# Mutating a nanobody against an Acinetobacter protein

The target was an invasion associated locus B family protein from Acinetobacter.

Target sequence: MSKGPISILHVNHQYIVNIGEKHLKDNPAFIHIDNKEILQEREGLFRNGSELIKQFKGGNYAFTRFQNNKKQLIENKISLDGFTDAFNDMEAQFSKLGADRNYSF

Starting nanobody, numbered sequentially: QVQLQESGGGLVQAGGSLRLSCAASGTDFSINLHGWYRQAPGKEREFVATIQKRRKTSYADSVKGRFTISRDNAKNTVYLQMNSLKPEDTAVYYCAVDSPRGFFETYWGQGTQVTVSS

The predicted pose of the binder on its target:
Amino acid sequence: MSKGPISILHVNHQYIVNIGEKHLKDNPAFIHIDNKEILQEREGLFRNGSELIKQFKGGNYAFTRFQNNKKQLIENKISLDGFTDAFNDMEAQFSKLGADRNYSF
Amino acid sequence: QVQLQESGGGLVQAGGSLRLSCAASGTDFSINLHGWYRQAPGKEREFVATIQKRRKTSYADSVKGRFTISRDNAKNTVYLQMNSLKPEDTAVYYCAVDSPRGFFETYWGQGTQVTVSS
């Protein structure tokens, strides 16, 4: 995943949300939506991504921070404008194809 | 406005222990805490440890098993217990939070120096 700082993988009716890439081993990535609590997971891997997706749908901006494998701190501000529509389109295509989907933004 | 006060640093021999504290005002650690970071001279600042509202913790690989993060919600204070210290742990240690309104700014404390002699 070398695209946007956030990606969503939909497999087996579950959502995995990935924050960032090329993480320093075992370091967390952090994310919060607008002024909500900061969430973190090791290497940005949110295996139970449904709560976070609900926040994406209801939010204006996601803010992310992680440290990459070159020890650089990477920070992003990501607009959530249009997320719900893009997410619904991904869902429609998943249902049609019966296959895993990856959406990055 | 956010204010952070780190304390507890000092000079210690290798194998020793220190306990760092970071007390905050103007922010709520249960929402805005990133955790502890450190910076050695000539190096980039690096993540050390964090604790979430439900006490989920994460540690840098280099400190696992030696450092323990904890917090006291009533005092809006986070702690870093550092055991089995090594010369490589020598750095200025910072606590870090986001702005209460979220976005673009990380607030760093002034830091507390930890020096581990061999």

All structures and outcomes here were computed, not measured in an assay.

## Trial 1: G102→Y, F104→K

According to the prediction, the G102→Y, F104→K variant bound worse than the starting nanobody, which remained the working design. Neither had a reliable pose, so contacts could not explain the effect of these CDR3 mutations.

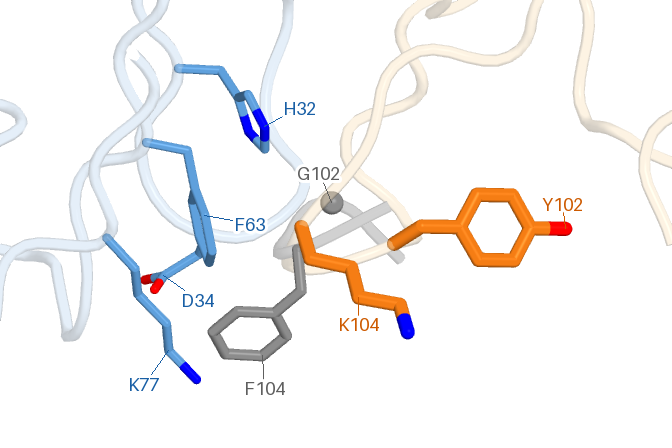
F104→K and G102→Y with target H32, D34, F63 and K77; close-ups show old side chains in gray, new ones in orange and target residues in blue. These views use one predicted model apiece and draw its polar contacts as dashes; only those that persist from model to model count as bonds in the text.

## Trial 2: G102→R

G102→R in the binder left predicted binding about as it was. A long, positive side chain in CDR3 did not settle the pose, and glycine stayed.

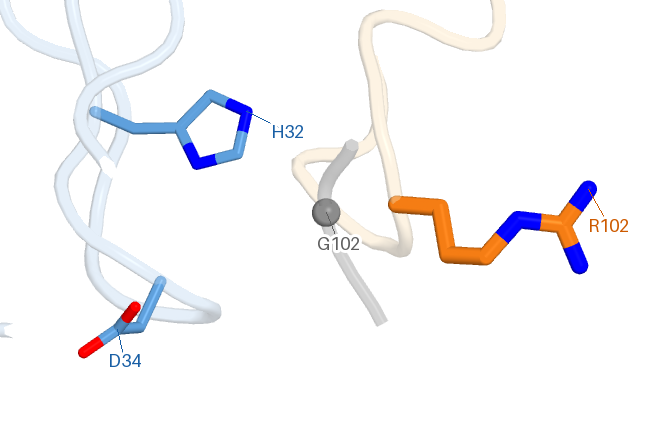
G102→R with target H32 and D34.

## Trial 3: L33→E, F103→Y, F104→L

Checked in silico, L33→E with F103→Y and F104→L looked like a downgrade. The set added a charge to CDR1 and altered two CDR3 aromatics, but the placement remained too uncertain to interpret.

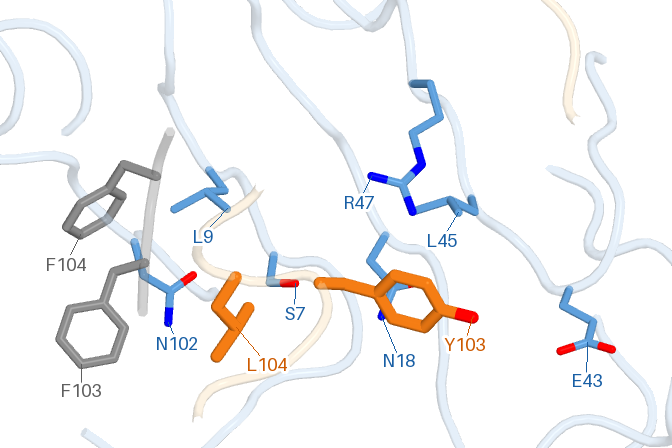
F103→Y and F104→L with target S7, L9, N18, E43, L45 and R47, the old binder laid onto the new pose.

## Trial 4: P100→Y

The P100→Y variant was predicted to bind worse than the working design. Removing proline may have loosened CDR3, though there were no dependable contacts to support that inference.

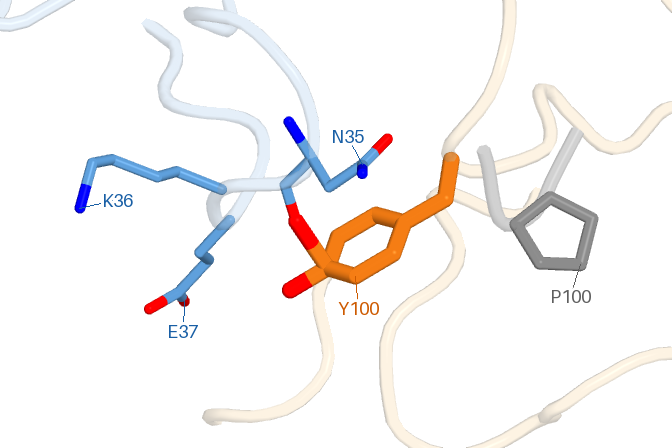
P100→Y with target N35, K36 and E37.

## Trial 5: F104→D, T106→I

F104→D and T106→I together weakened predicted binding. CDR3 traded an aromatic ring for an acid and a hydroxyl for a nonpolar group, while the pose stayed unresolved.

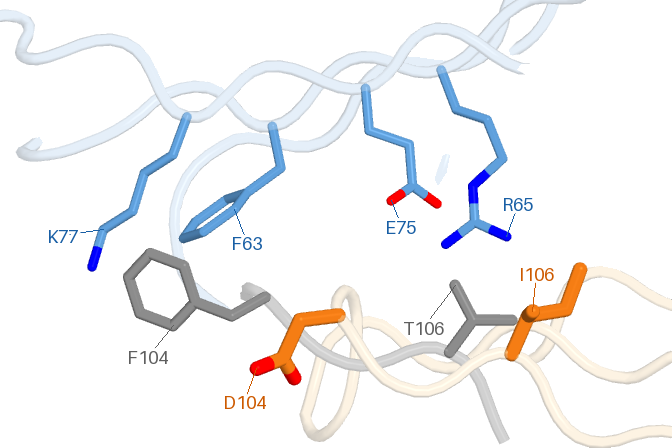
T106→I and F104→D with target F63, R65, E75 and K77.

## Trial 6: T50→F

In silico, T50→F came out as a step down. A large ring replaced a small polar side chain in CDR2, with no trustworthy pose to show why that hurt.

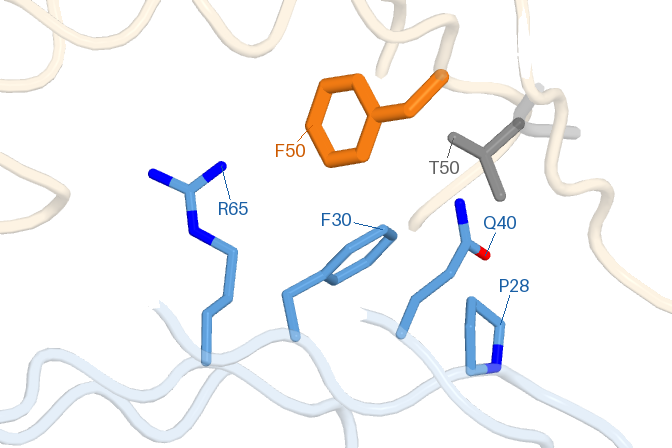
T50→F with target P28, F30, Q40 and R65.

## Trial 7: I31→V, N32→H, Y59→V

The prediction had the I31→V, N32→H, Y59→V variant binding worse. These CDR1 and CDR2 mutations gave no clear placement either, so the starting sequence was still the working design.

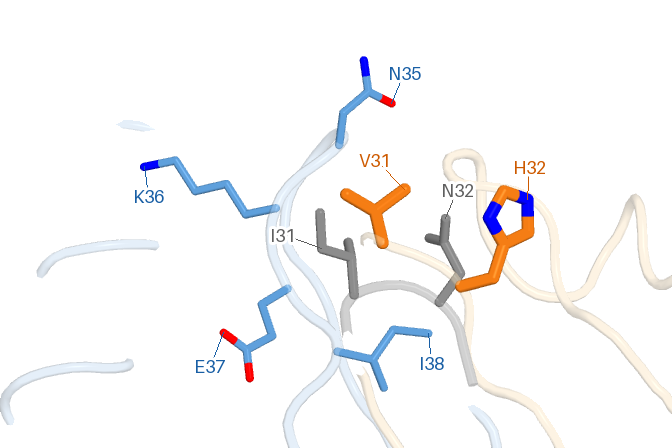
I31→V and N32→H with target N35, K36, E37 and I38.

## Trial 8: L33→I

L33→I in the binder greatly strengthened predicted binding and became the working design. The complex now had a confident pose, with I33 of CDR1 resting against target F30 and I38.

Leucine and isoleucine are equally large, but isoleucine branches closer to the backbone and favors extended conformations. That shape may have suited this hydrophobic patch or steadied CDR1.

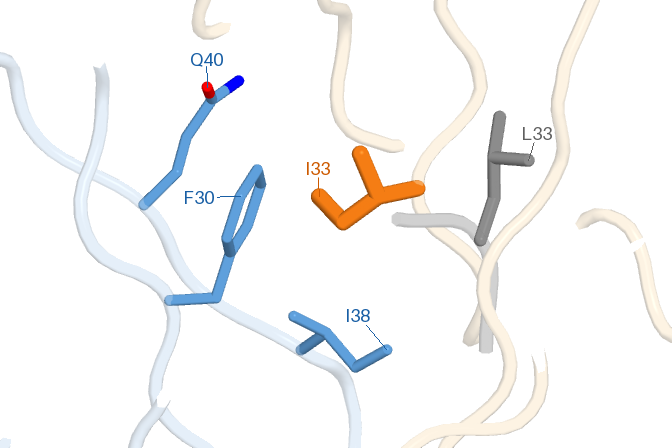
L33→I with target F30, I38 and Q40.

## Trial 9: S58→L, D98→Y, F104→I

Checked computationally, S58→L with D98→Y and F104→I looked like an upgrade, and all three were carried forward.

In CDR2, S58 had touched target P28 and hydrogen-bonded to Q40. L58 gave up that bond but lay against P28, Q40, E41 and R42. In CDR3, Y98 replaced a salt bridge to target R65 with packing against F30 and R65. I104 kept the phenylalanine's contacts with target F30, H32, I38 and R65, lost F63 and T64, and added a backbone hydrogen bond to R65.

Elsewhere, binder F47 reached target D26, while binder P100 left N35 and K36 and binder F103 lost its backbone bond to H32. Broader packing at 58 and 98 may have outweighed the losses, but no mutation was tested alone.

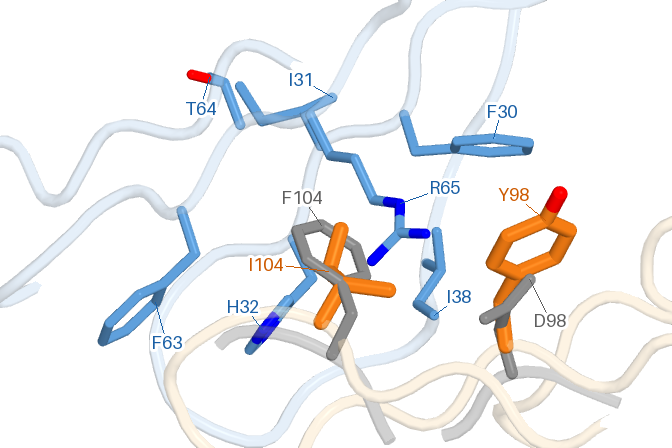
F104→I and D98→Y with target F30, H32, I38, F63, T64 and R65.

## Trial 10: Y98→D, G102→M, F103→W

According to the prediction, the Y98→D, G102→M, F103→W variant bound far worse than the working design and was dropped.

D98 restored the salt bridge to target R65 and still touched F30. M102 lost the glycine's backbone hydrogen bond to target H32 and only grazed F63. W103 picked up a backbone bond to H32 and contact with F63, while keeping E75, N76 and K77. Losing the tyrosine ring or crowding CDR3 could have been responsible; the regained salt bridge was not enough to compensate.

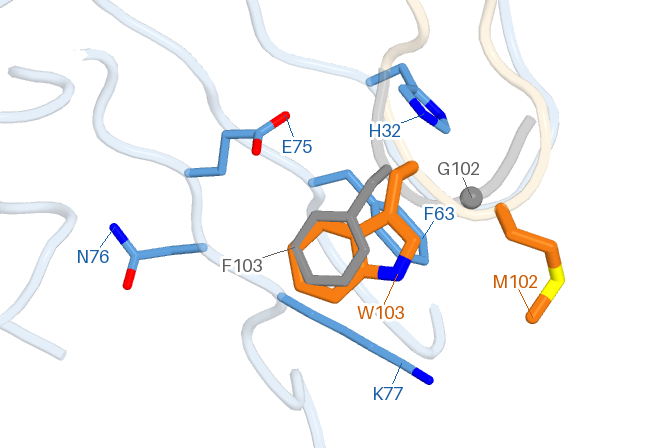
F103→W and G102→M with target H32, F63, E75, N76 and K77.

## Trial 11: L58→R

L58→R weakened predicted binding, so leucine stayed. Arginine formed a salt bridge with target E41 and kept Q40 and R42, but lost P28. Nonpolar contact with that proline was probably worth more than the ion pair, and the positive charge of target R42 may also have been unwelcome.

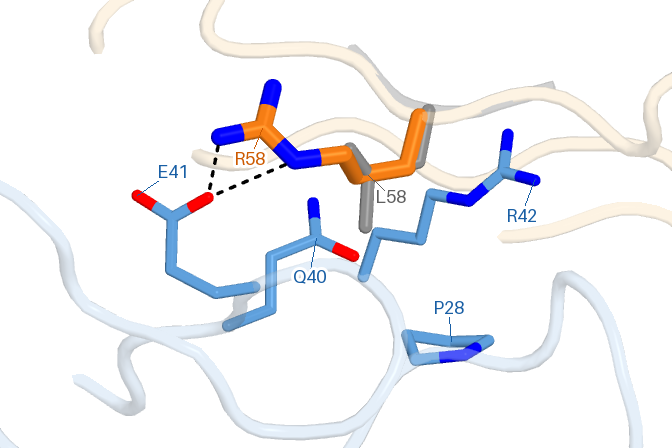
L58→R with target P28, Q40, E41 and R42.

## Trial 12: I33→Y

In silico, I33→Y looked like a large downgrade and was not kept. Tyrosine retained target F30, I38 and Q40 and even added a hydrogen bond to Q40.

The losses lay elsewhere. Binder I31 gave up its contact with target E37 and its backbone-to-backbone hydrogen bond with I38, and binder F47 left D26. The larger ring plausibly pushed the two proteins out of their close fit.

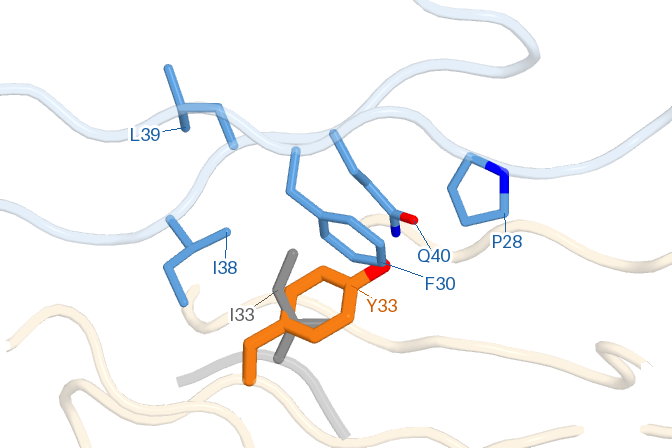
I33→Y with target P28, F30, I38, L39 and Q40.

## Trial 13: I33→L, Y59→W, Y98→T

The I33→L, Y59→W, Y98→T variant was predicted to bind far worse, leaving the working design unchanged.

L33 touched the same target residues as isoleucine, and W59 preserved a backbone hydrogen bond to target R42. T98 lost target F30 and R65 and met I38 instead. That lost packing was a plausible cause, but so was the return to leucine, which trial 8 had disfavored.

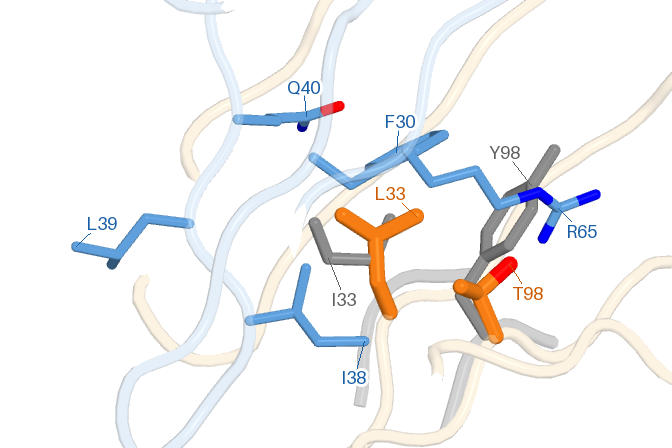
I33→L and Y98→T with target F30, I38, L39, Q40 and R65.

## Trial 14: Y98→N, I104→T

Y98→N and I104→T together sharply weakened predicted binding and were discarded. Both original side chains had leaned on target F30 and R65, with I104 also covering H32 and I38. With smaller polar replacements, the variant had no reliable pose, suggesting that this patch needed hydrophobic cover from at least one of them.

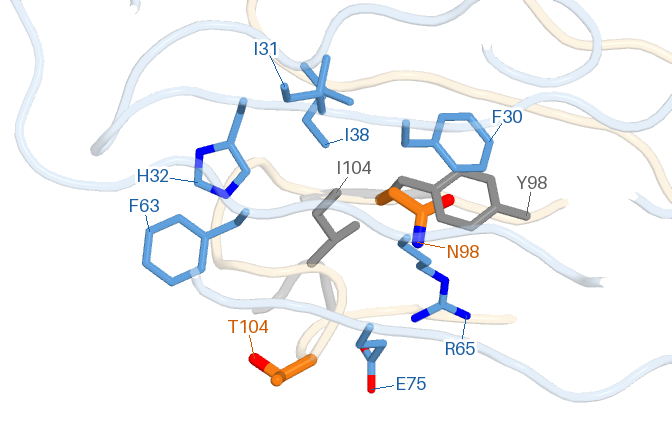
I104→T and Y98→N with target F30, H32, I38, F63 and R65, the variant laid onto the earlier design's pose.

## Trial 15: K56→R, S99→V

Checked in silico, K56→R with S99→V looked like an improvement, and both joined the working design.

In CDR2, R56 kept the lysine's salt bridge to target E41 and added a backbone hydrogen bond to Q40. In CDR3, V99 only brushed target I38, as serine had, while binder I104 lost its backbone bond to R65. The new bond to Q40 may have helped, or valine may have stiffened the loop; the pair could not be separated.

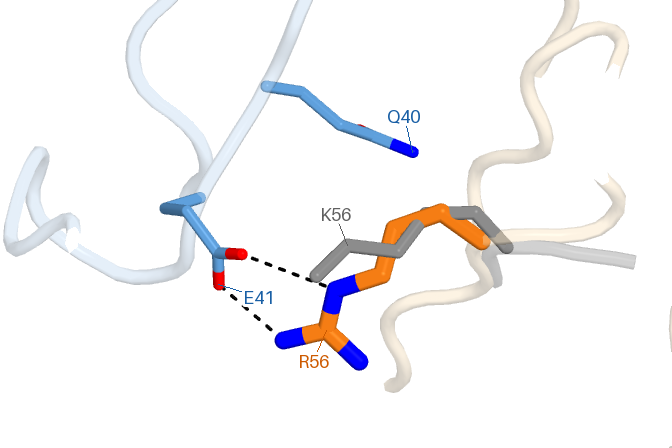
K56→R with target Q40 and E41.

## Trial 16: Q52→N

According to the prediction, the Q52→N variant bound about as well as the working design, and glutamine stayed.

Q52 in CDR2 had lain against target L39 and hydrogen-bonded to the Q40 backbone. The shorter asparagine only skimmed I38, L39 and Q40, and binder I31 lost its links to target E37 and I38. However, binder R54 gained contact with target E37 and a salt bridge to E51, and binder I104 recovered its backbone bond to R65. These changes may have roughly cancelled.

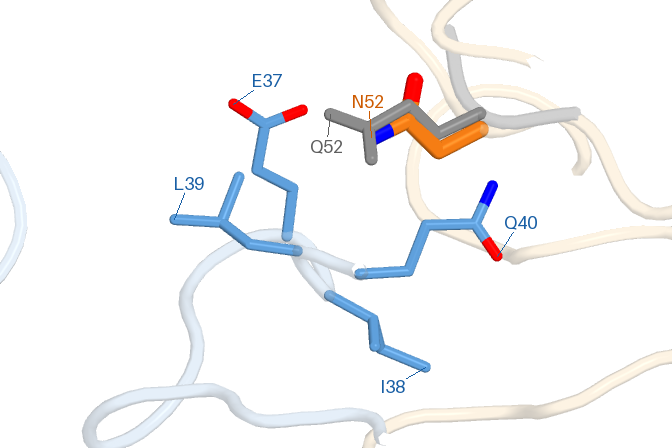
Q52→N with target E37, I38, L39 and Q40.

## The resulting design

The best design came from trial 15 and carried L33→I, K56→R, S58→L, D98→Y, S99→V and F104→I. It had a confident modelled interface and was predicted to bind far better than the start.

Final sequence: QVQLQESGGGLVQAGGSLRLSCAASGTDFSINIHGWYRQAPGKEREFVATIQKRRRTLYADSVKGRFTISRDNAKNTVYLQMNSLKPEDTAVYYCAVYVPRGFIETYWGQGTQVTVSS

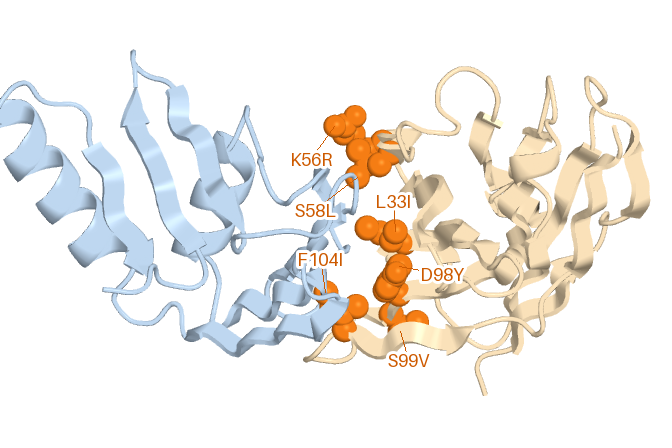
The whole final complex, with the target in pale blue, the binder in pale orange and side chains that differ from the start as orange spheres.

## What this target wants

The predictions favored hydrophobic cover over target F30 and I38. The clearest preference was for compact, branched isoleucine at binder position 33, where leucine and tyrosine both fared far worse. An aromatic Y98 and an aliphatic I104 completed that cover and reached target R65, although they were only tested alongside other mutations.

Along target Q40 to R42, the predictions favored nonpolar L58, which also reached P28. The best design paired positive R56 with target E41 and used polar T50 and Q52 to hydrogen-bond to Q40, though asparagine was tolerated at 52. Further support came from backbone bonds between binder I31 and target I38 and between binder G102 and target H32, and from binder F103 against target E75 to K77.

The predictions argued against extra bulk at binder position 33, arginine at 58, and small polar residues at 98 and 104. An added salt bridge or hydrogen bond was a poor trade when it cost existing packing.